# Tuning a minibinder against a Peronosporaceae PDEase domain

The starting design is a 92-residue minibinder that lays its second and third helices against a largely helical surface. Its target is a PDEase domain-containing protein from Peronosporaceae, possibly just one domain of it.

Target sequence: MSVHSQVRNLITDMVLATDNSVHSAYLGKLENLVLRATEEGWKVDPDDDRLVLQMALHAADVSNPTKSLRTYLIWAERIKQEFYQQGDKERELMLPVSVGYDREQPIPLEKMQAGFIIGIVRPLFLSLSLLPTARLGHCMAQLDANLTHWQNEINRNQSPSPPKSAASANEAASVIAVEST

Starting design: GFLDFLKDAGKKEVKDEFDLDDDEFDEKKDDVDDIVDFLGTYMSRIYDHIKDNIDDDDDDDDDDDEEEELKELLLEVFLFAVLKVFEMFTPD

Here is the predicted structure of the unmutated complex.
């Protein structure tokens, strides 16, 4: 295999790892890598090295919740508006509007973001933080502070619901397309 | 070696891409050092693995040209990853 083909495969694999549909599978691989390294020591393995780079890029794509609260809140509001714009397009196309994308049936931002952190962001950043050269302590500390902010918002609004994971919310977005008539 | 080259290139790329003056870069230097150390370590190991496959090829002098092409291509991937990951640490 040529050098150019091997590098192109690396780029392709890194892009594919950022797709939400494969998040759980790749996180599972990373968790297994960390477990093996803990039990057997770190071994040089090109598949493991590629996985680490893939998951570092994925973490960057979902890193808004690790930013200062002020910066994170700006991005959370913008993401919410992008979801509502996509839901408006689904409505215009006579498609079922995805859960969380419907401005007429909004999920409270604090619940959506707390679920996203608990279900997707924190498990990923935690696993990466256990790698020998990763120094994500500041990111983890800020992420936990931001999660506390959302949990306080949930409690202030006196919802009796338990927190939901963002993975469950993402899955529900595709399933809620139940015909109503 | 290649790791040190990647780390120096990554630091320069962050400073240039975000138009950071010396004071702004100094404020972010620890984060930039952490990022280039982390990503550079794994990219350097990938380079070594691919390079060993070149060395297993046959009997011509193309190995030096292929190795240099490999370094150039991996540098581009590395710099892209550095900029993406650095955004995790950027404030507003």
């Amino acid at each position: 295999m040529s050098v150019h083909s091997q590098v192109r495969n690396l780029i392709t694999d890194m892009v594919l790892a950022t797709d939400n549909s494969v998040h759980s599978a790749y996180l599972g691989k990373l968790e297994n890598l960390v477990l093996r390294a803990t039990e057997e020591g770190w071994k040089v393995d090109p598949d493991d090295d590629r996985l680490v780079l893939q998951m570092a890029l994925h973490a960057a794509d979902v890193s808004n919740p690790t930013k200062s609260l002020r910066t994170y809140l700006i991005w959370a509001e913008r993401i919410k508006q992008e979801f509502y714009q996509q839901g408006d397009k689904e409505r215009e196309l006579m498609l079922p509007v995805s859960v969380g994308y419907d401005r007429e049936q909004p999920i409270p931002l604090e619940k959506m973001q707390a679920g996203f952190i608990i279900g997707i962001v924190r498990p990923l950043f935690l696993s990466l933080s256990l790698l020998p050269t990763a120094r994500l302590g500041h990111c983890m500390a800020q992420l936990d502070a931001n999660l506390t902010h959302w949990q306080n918002e949930i409690n202030r609004n006196q919802s009796p619901s338990p927190p939901k994971s963002a993975a469950s919310a993402n899955e529900a977005a595709s399933v809620i397309a139940v015909e109503s008539t | 070696g290649f790791l040190d080259f990647l780390k120096d290139a990554g630091k320069k790329e962050v400073k240039d891409e975000f138009d950071l003056d010396d004071d702004e870069f100094d404020e972010k230097k620890d984060d930039v050092d952490d990022i280039v150390d982390f990503l550079g370590t794994y990219m350097s190991r990938i380079y070594d693995h691919i390079k060993d496959n070149i060395d297993d090829d046959d009997d011509d002098d193309d190995d030096d040209d292929e190795e240099e092409e490999l370094k150039e291509l991996l540098l581009e991937v590395f710099l892209f990853a550095v900029l993406k990951v650095f955004e995790m640490f950027t404030p507003d």

Binder helix 2 runs past the target's R135, V52 and D49, while helix 3 stretches from the target's V3 and V7 to its A60 and K67. All structures and binding effects here are computed estimates that experiments would have to confirm. Every change is to a binder residue.

## R45I/L74M

Q: R45 touches target V44 and forms a salt bridge with D49, while L74 grazes target V7 and L10. Should R45I/L74M go into affinity maturation?

A: No; it is predicted to undermine binding. M74 settles against target L10, and I45 still touches target D49 but cannot pair with its charge. That loss may be the cost, though neither change is tested alone.

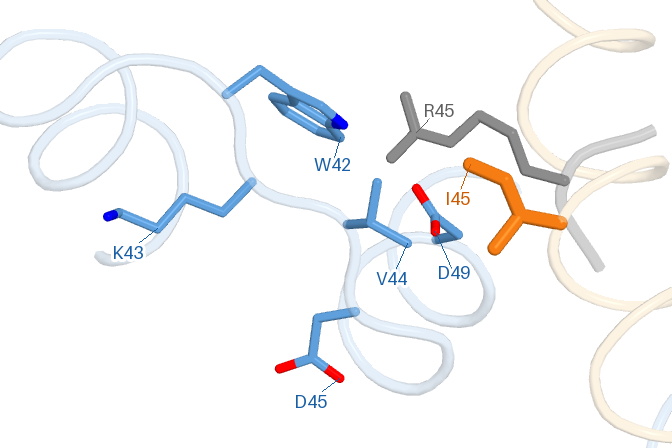
R45I near target V44 and D49, with the old side chain gray, the new one orange and target residues blue. The close-ups each come from a single predicted structure, whose polar contacts are dashed; a bond that most other predictions lack is treated as absent in the text.

## L73F/D92E

Q: L73 rests on target H4 and V7, and D92 brushes target T71. Does L73F/D92E improve on the running best?

A: No, predicted binding declines. F73 trades target H4 for I11, which binder V77 stops touching, and E92 makes only glancing contacts. The larger ring may disturb neighboring packing.

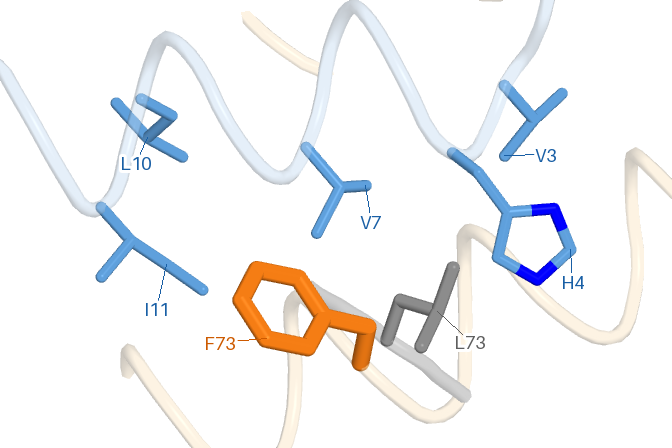
L73F beside target H4, V7 and I11.

## T90V

Q: T90, in the binder's tail, hydrogen-bonds to target K67 through its backbone. Where does T90V stand relative to the running best?

A: Level with it in predicted binding, so it is not adopted. V90 keeps the bond, presumably because it needs no particular side chain.

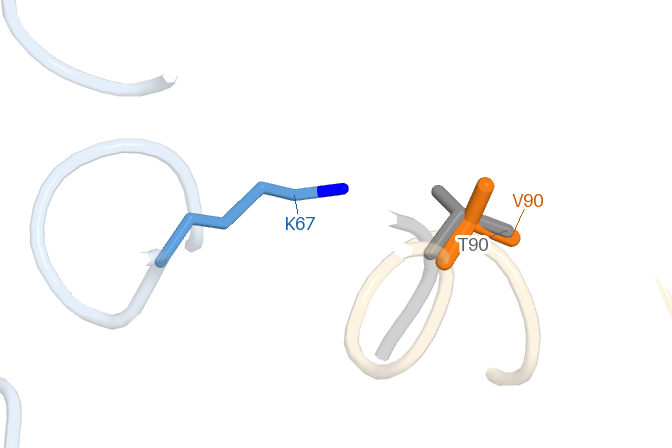
T90V beside target K67.

## D31E

Q: D31, on helix 2, has no lasting contact with the target. Would swapping in D31E improve our hit?

A: No, it is modelled as a lateral move and left out. Glutamate keeps the charge and also makes no lasting contact, which probably explains the tie.

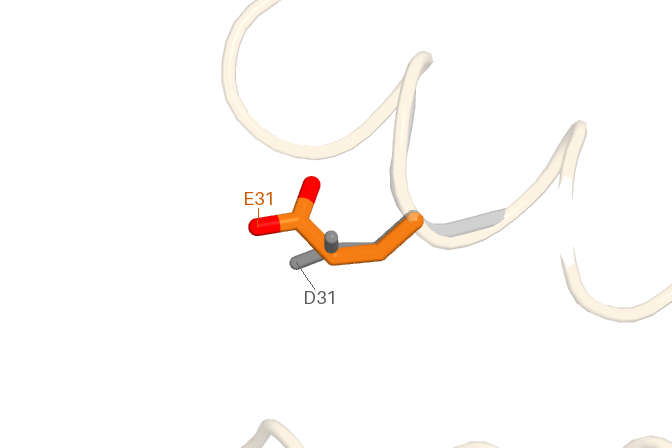
D31E, with no target residue near enough to draw.

## D92N

Q: D92, the binder's last residue, only skims target T71. Should D92N go into affinity maturation?

A: Optional; computed binding seems unaffected, and D92 stays. N92 skims the same residue, suggesting that this side chain's charge matters little.

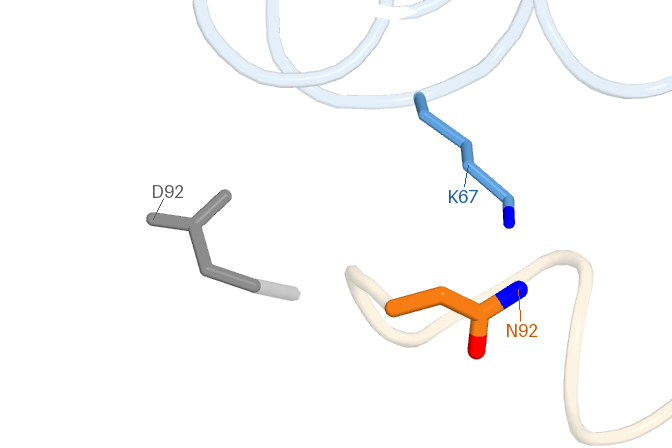
D92N near target K67, with the old binder laid onto the new pose.

## F38D/I54V

Q: On helix 2, F38 nestles among target V52, L131, T133 and A134, and I54 meets target V3. Does F38D/I54V bind better than the running best?

A: No, binding is expected to decline. V54 still meets target V3, but of the ring's partners D38 retains only T133. Putting a charge into this mostly nonpolar patch is the likelier cause.

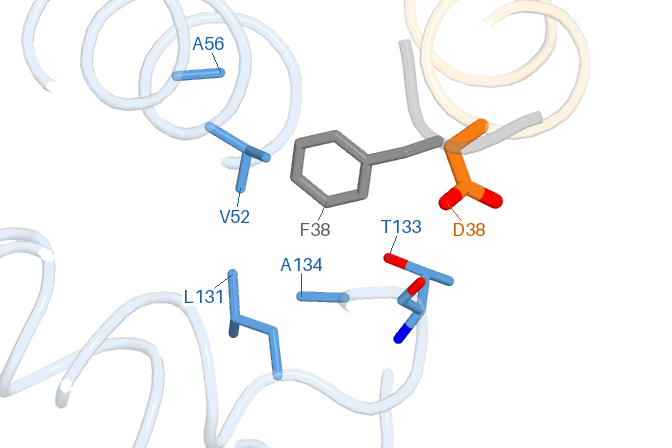
F38D among target V52, L131, T133 and A134.

## F38R/F80L

Q: F38 fills that same patch, while F80 on helix 3 lightly touches target L57. Where does F38R/F80L stand against the running best?

A: Behind it in predicted binding. R38 hydrogen-bonds to the backbone of target T133 but gives up V52 and L131, and L80 has no stable contact. New polar links to target R135 nearby apparently cannot make up for the lost aromatic packing.

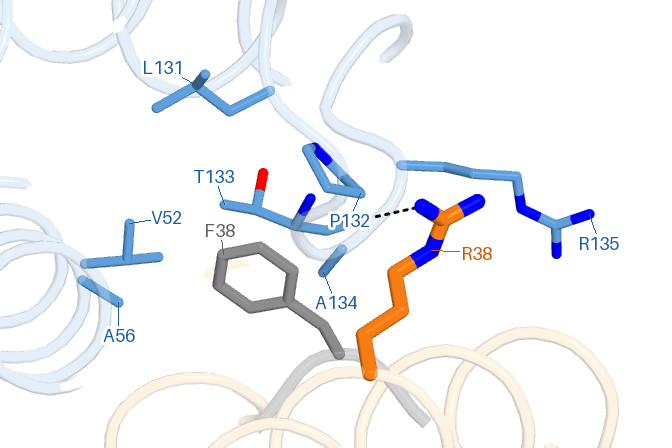
F38R among target V52, L131, T133, A134 and R135.

## M43S/V77A

Q: M43 on helix 2 grazes target L53, and V77 on helix 3 sits against target I11 and M14. Would switching to M43S/V77A improve our hit?

A: No, it is a predicted setback. S43 still grazes target L53, while A77 hardly reaches target I11 and loses M14. The smaller side chains probably leave this hydrophobic surface less well covered.

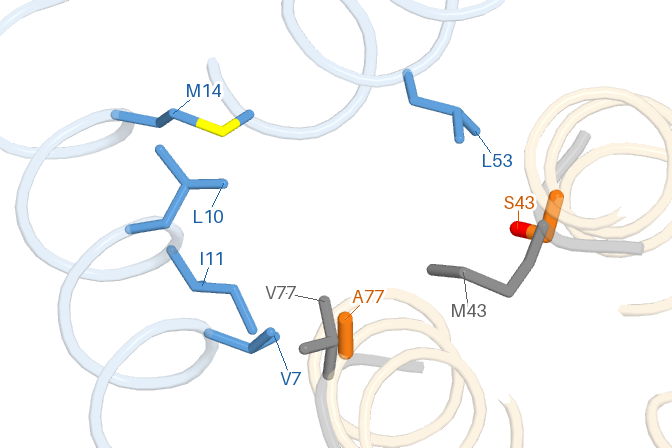
V77A and M43S with target I11, M14 and L53.

## R45V/E87A

Q: R45 pairs with target D49, and E87, late in helix 3, bonds to target K67 through its backbone. Should R45V/E87A go into affinity maturation?

A: No; it seems to weaken modelled binding. A87 preserves the backbone bond, and V45 touches target V44 and D49 without the salt bridge. Leaving that carboxylate without its polar partner is again a plausible cause.

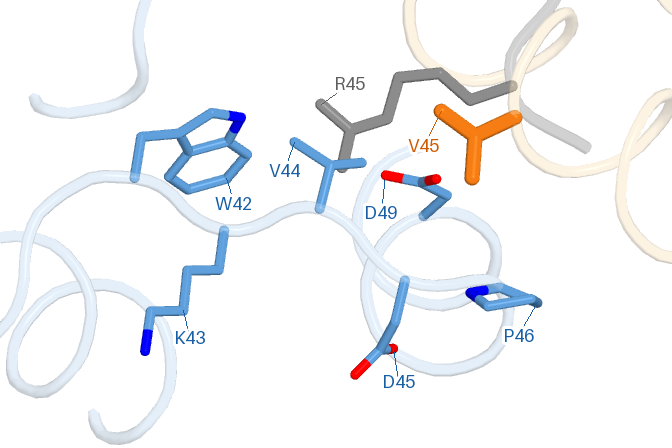
R45V near target V44, P46 and D49.

## H49L

Q: H49 on helix 2 leans on target P46. Does H49L improve binding over the running best?

A: No, predicted binding falls sharply. L49 still touches target P46, and distant binder M88 loses contact with target A60. The contacts do not explain so large a drop.

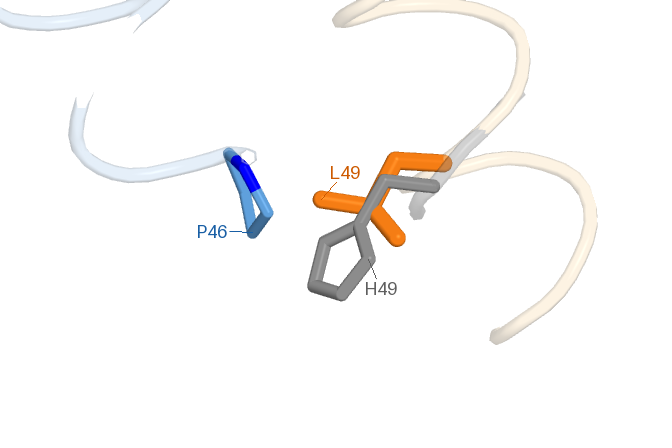
H49L beside target P46.

## Y42F/R45Y

Q: Y42 on helix 2 lies across target D49, V52 and L53, a turn from the salt bridge of binder R45. Where does Y42F/R45Y stand relative to the running best?

A: Far behind, by prediction. F42 adds contacts with target W42 and P132, but Y45 loses target V44 and the bridge to D49. Either that loss or the missing hydroxyl at position 42 could be responsible.

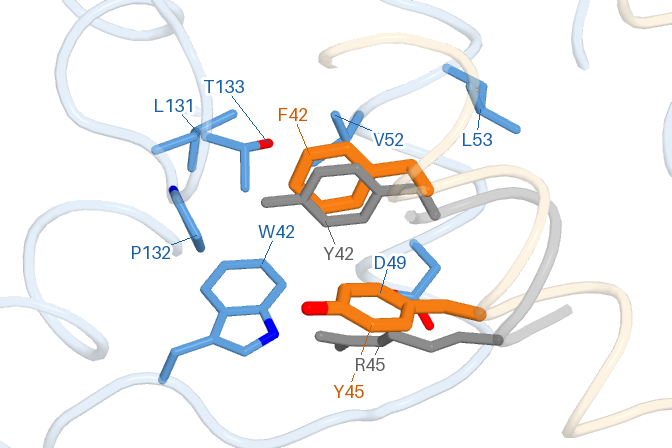
Y42F and R45Y with target W42, D49, V52, L53 and P132.

## D37E/R45N

Q: D37 on helix 2 makes no steady contact, while R45 engages target V44 and D49. Would swapping the running best for D37E/R45N improve our hit?

A: Yes, it is a predicted improvement and becomes the running best. The longer E37 reaches target T133. N45 keeps both neighbors and hydrogen-bonds to target D49, suggesting that a neutral polar partner suffices there. Binder P91 also gains a backbone bond with target S68. Neither change can be credited alone.

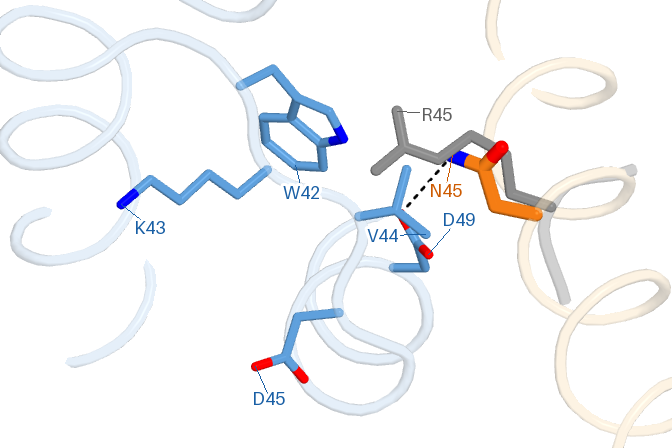
R45N near target V44 and D49.

## F89Y

Q: F89, at the end of helix 3, now rests on target L136. Should F89Y go into affinity maturation?

A: Yes; it is predicted to boost binding and is carried forward. Y89 keeps target L136, adds packing and a backbone bond with H138, and hydrogen-bonds to the backbone of R135. The hydroxyl probably anchors the ring, outweighing a lost salt bridge between binder K84 and target D61.

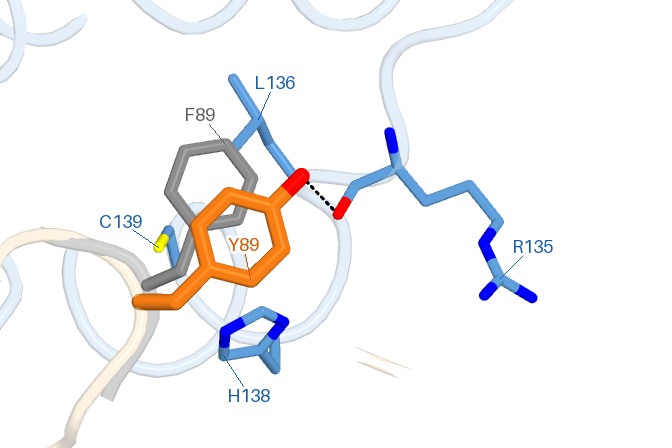
F89Y beside target R135, L136 and H138.

## E87P/T90V

Q: E87 and T90 both hold target K67 through backbone hydrogen bonds. Does E87P/T90V bind better than the running best?

A: Yes, computed binding improves, and both changes are kept. Both bonds persist, binder V85 meets target A56, and binder Y89 shifts its bond from the backbone of target R135 to A134. Since T90V alone was neutral earlier, proline may be the contributor, perhaps by stiffening the helix end.

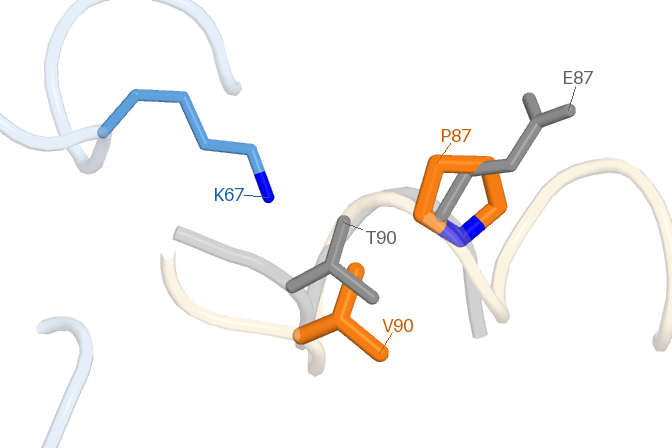
E87P and T90V around target K67.

## L73K/Y89M

Q: L73 contacts target H4 and V7, while Y89 touches target L136 and bonds to the backbone of A134. Where does L73K/Y89M stand against the running best?

A: Behind it in predicted binding. K73 keeps only target V7, M89 loses the bond to target A134, and binder M88 and V90 lose theirs to target K67. Both the charge beside a nonpolar surface and the missing hydroxyl may contribute.

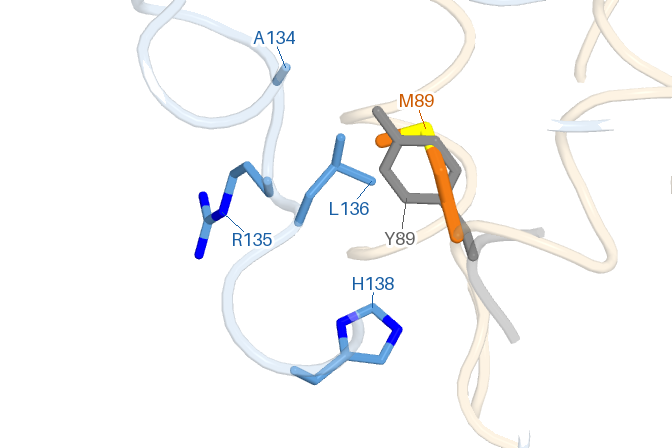
Y89M beside target A134, L136 and H138.

## The design with D37E/R45N/E87P/F89Y/T90V

This is the best design overall, predicted to bind far better than the start, and its interface is modelled with confidence.

Final sequence: GFLDFLKDAGKKEVKDEFDLDDDEFDEKKDDVDDIVEFLGTYMSNIYDHIKDNIDDDDDDDDDDDEEEELKELLLEVFLFAVLKVFPMYVPD

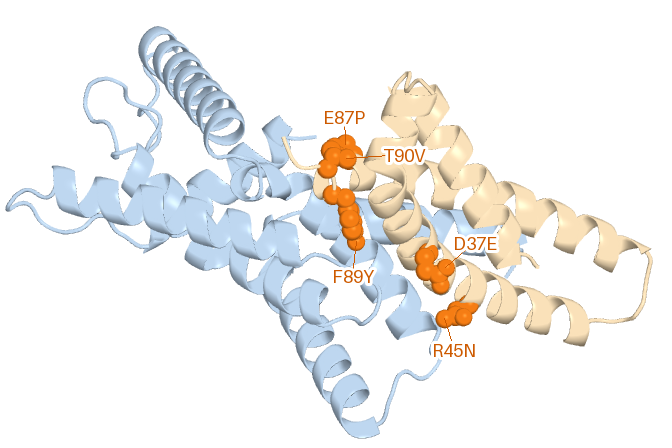
The final complex, with the target pale blue, the binder pale orange and side chains that differ from the start as orange spheres.

## What this target wants

The predictions favor a hydrophobic face on two helices. Binder F38 occupies the patch around target V52 and L131, Y42 covers target V52 and L53, L73, V77 and F80 line the target's first helix, and M88 sits against target A60 and F125.

Around that face, they favor a polar partner for target D49 at binder position 45, histidine over leucine at 49, and tyrosine at 89 for both packing and hydrogen bonding. Positions 87 and 90 hold target K67 through the backbone and accommodate proline and valine.

The predictions disfavor H49L and, on the evidence of paired changes only, charge at 38, isoleucine, valine or tyrosine at 45, phenylalanine or lysine at 73, alanine at 77 and methionine at 89.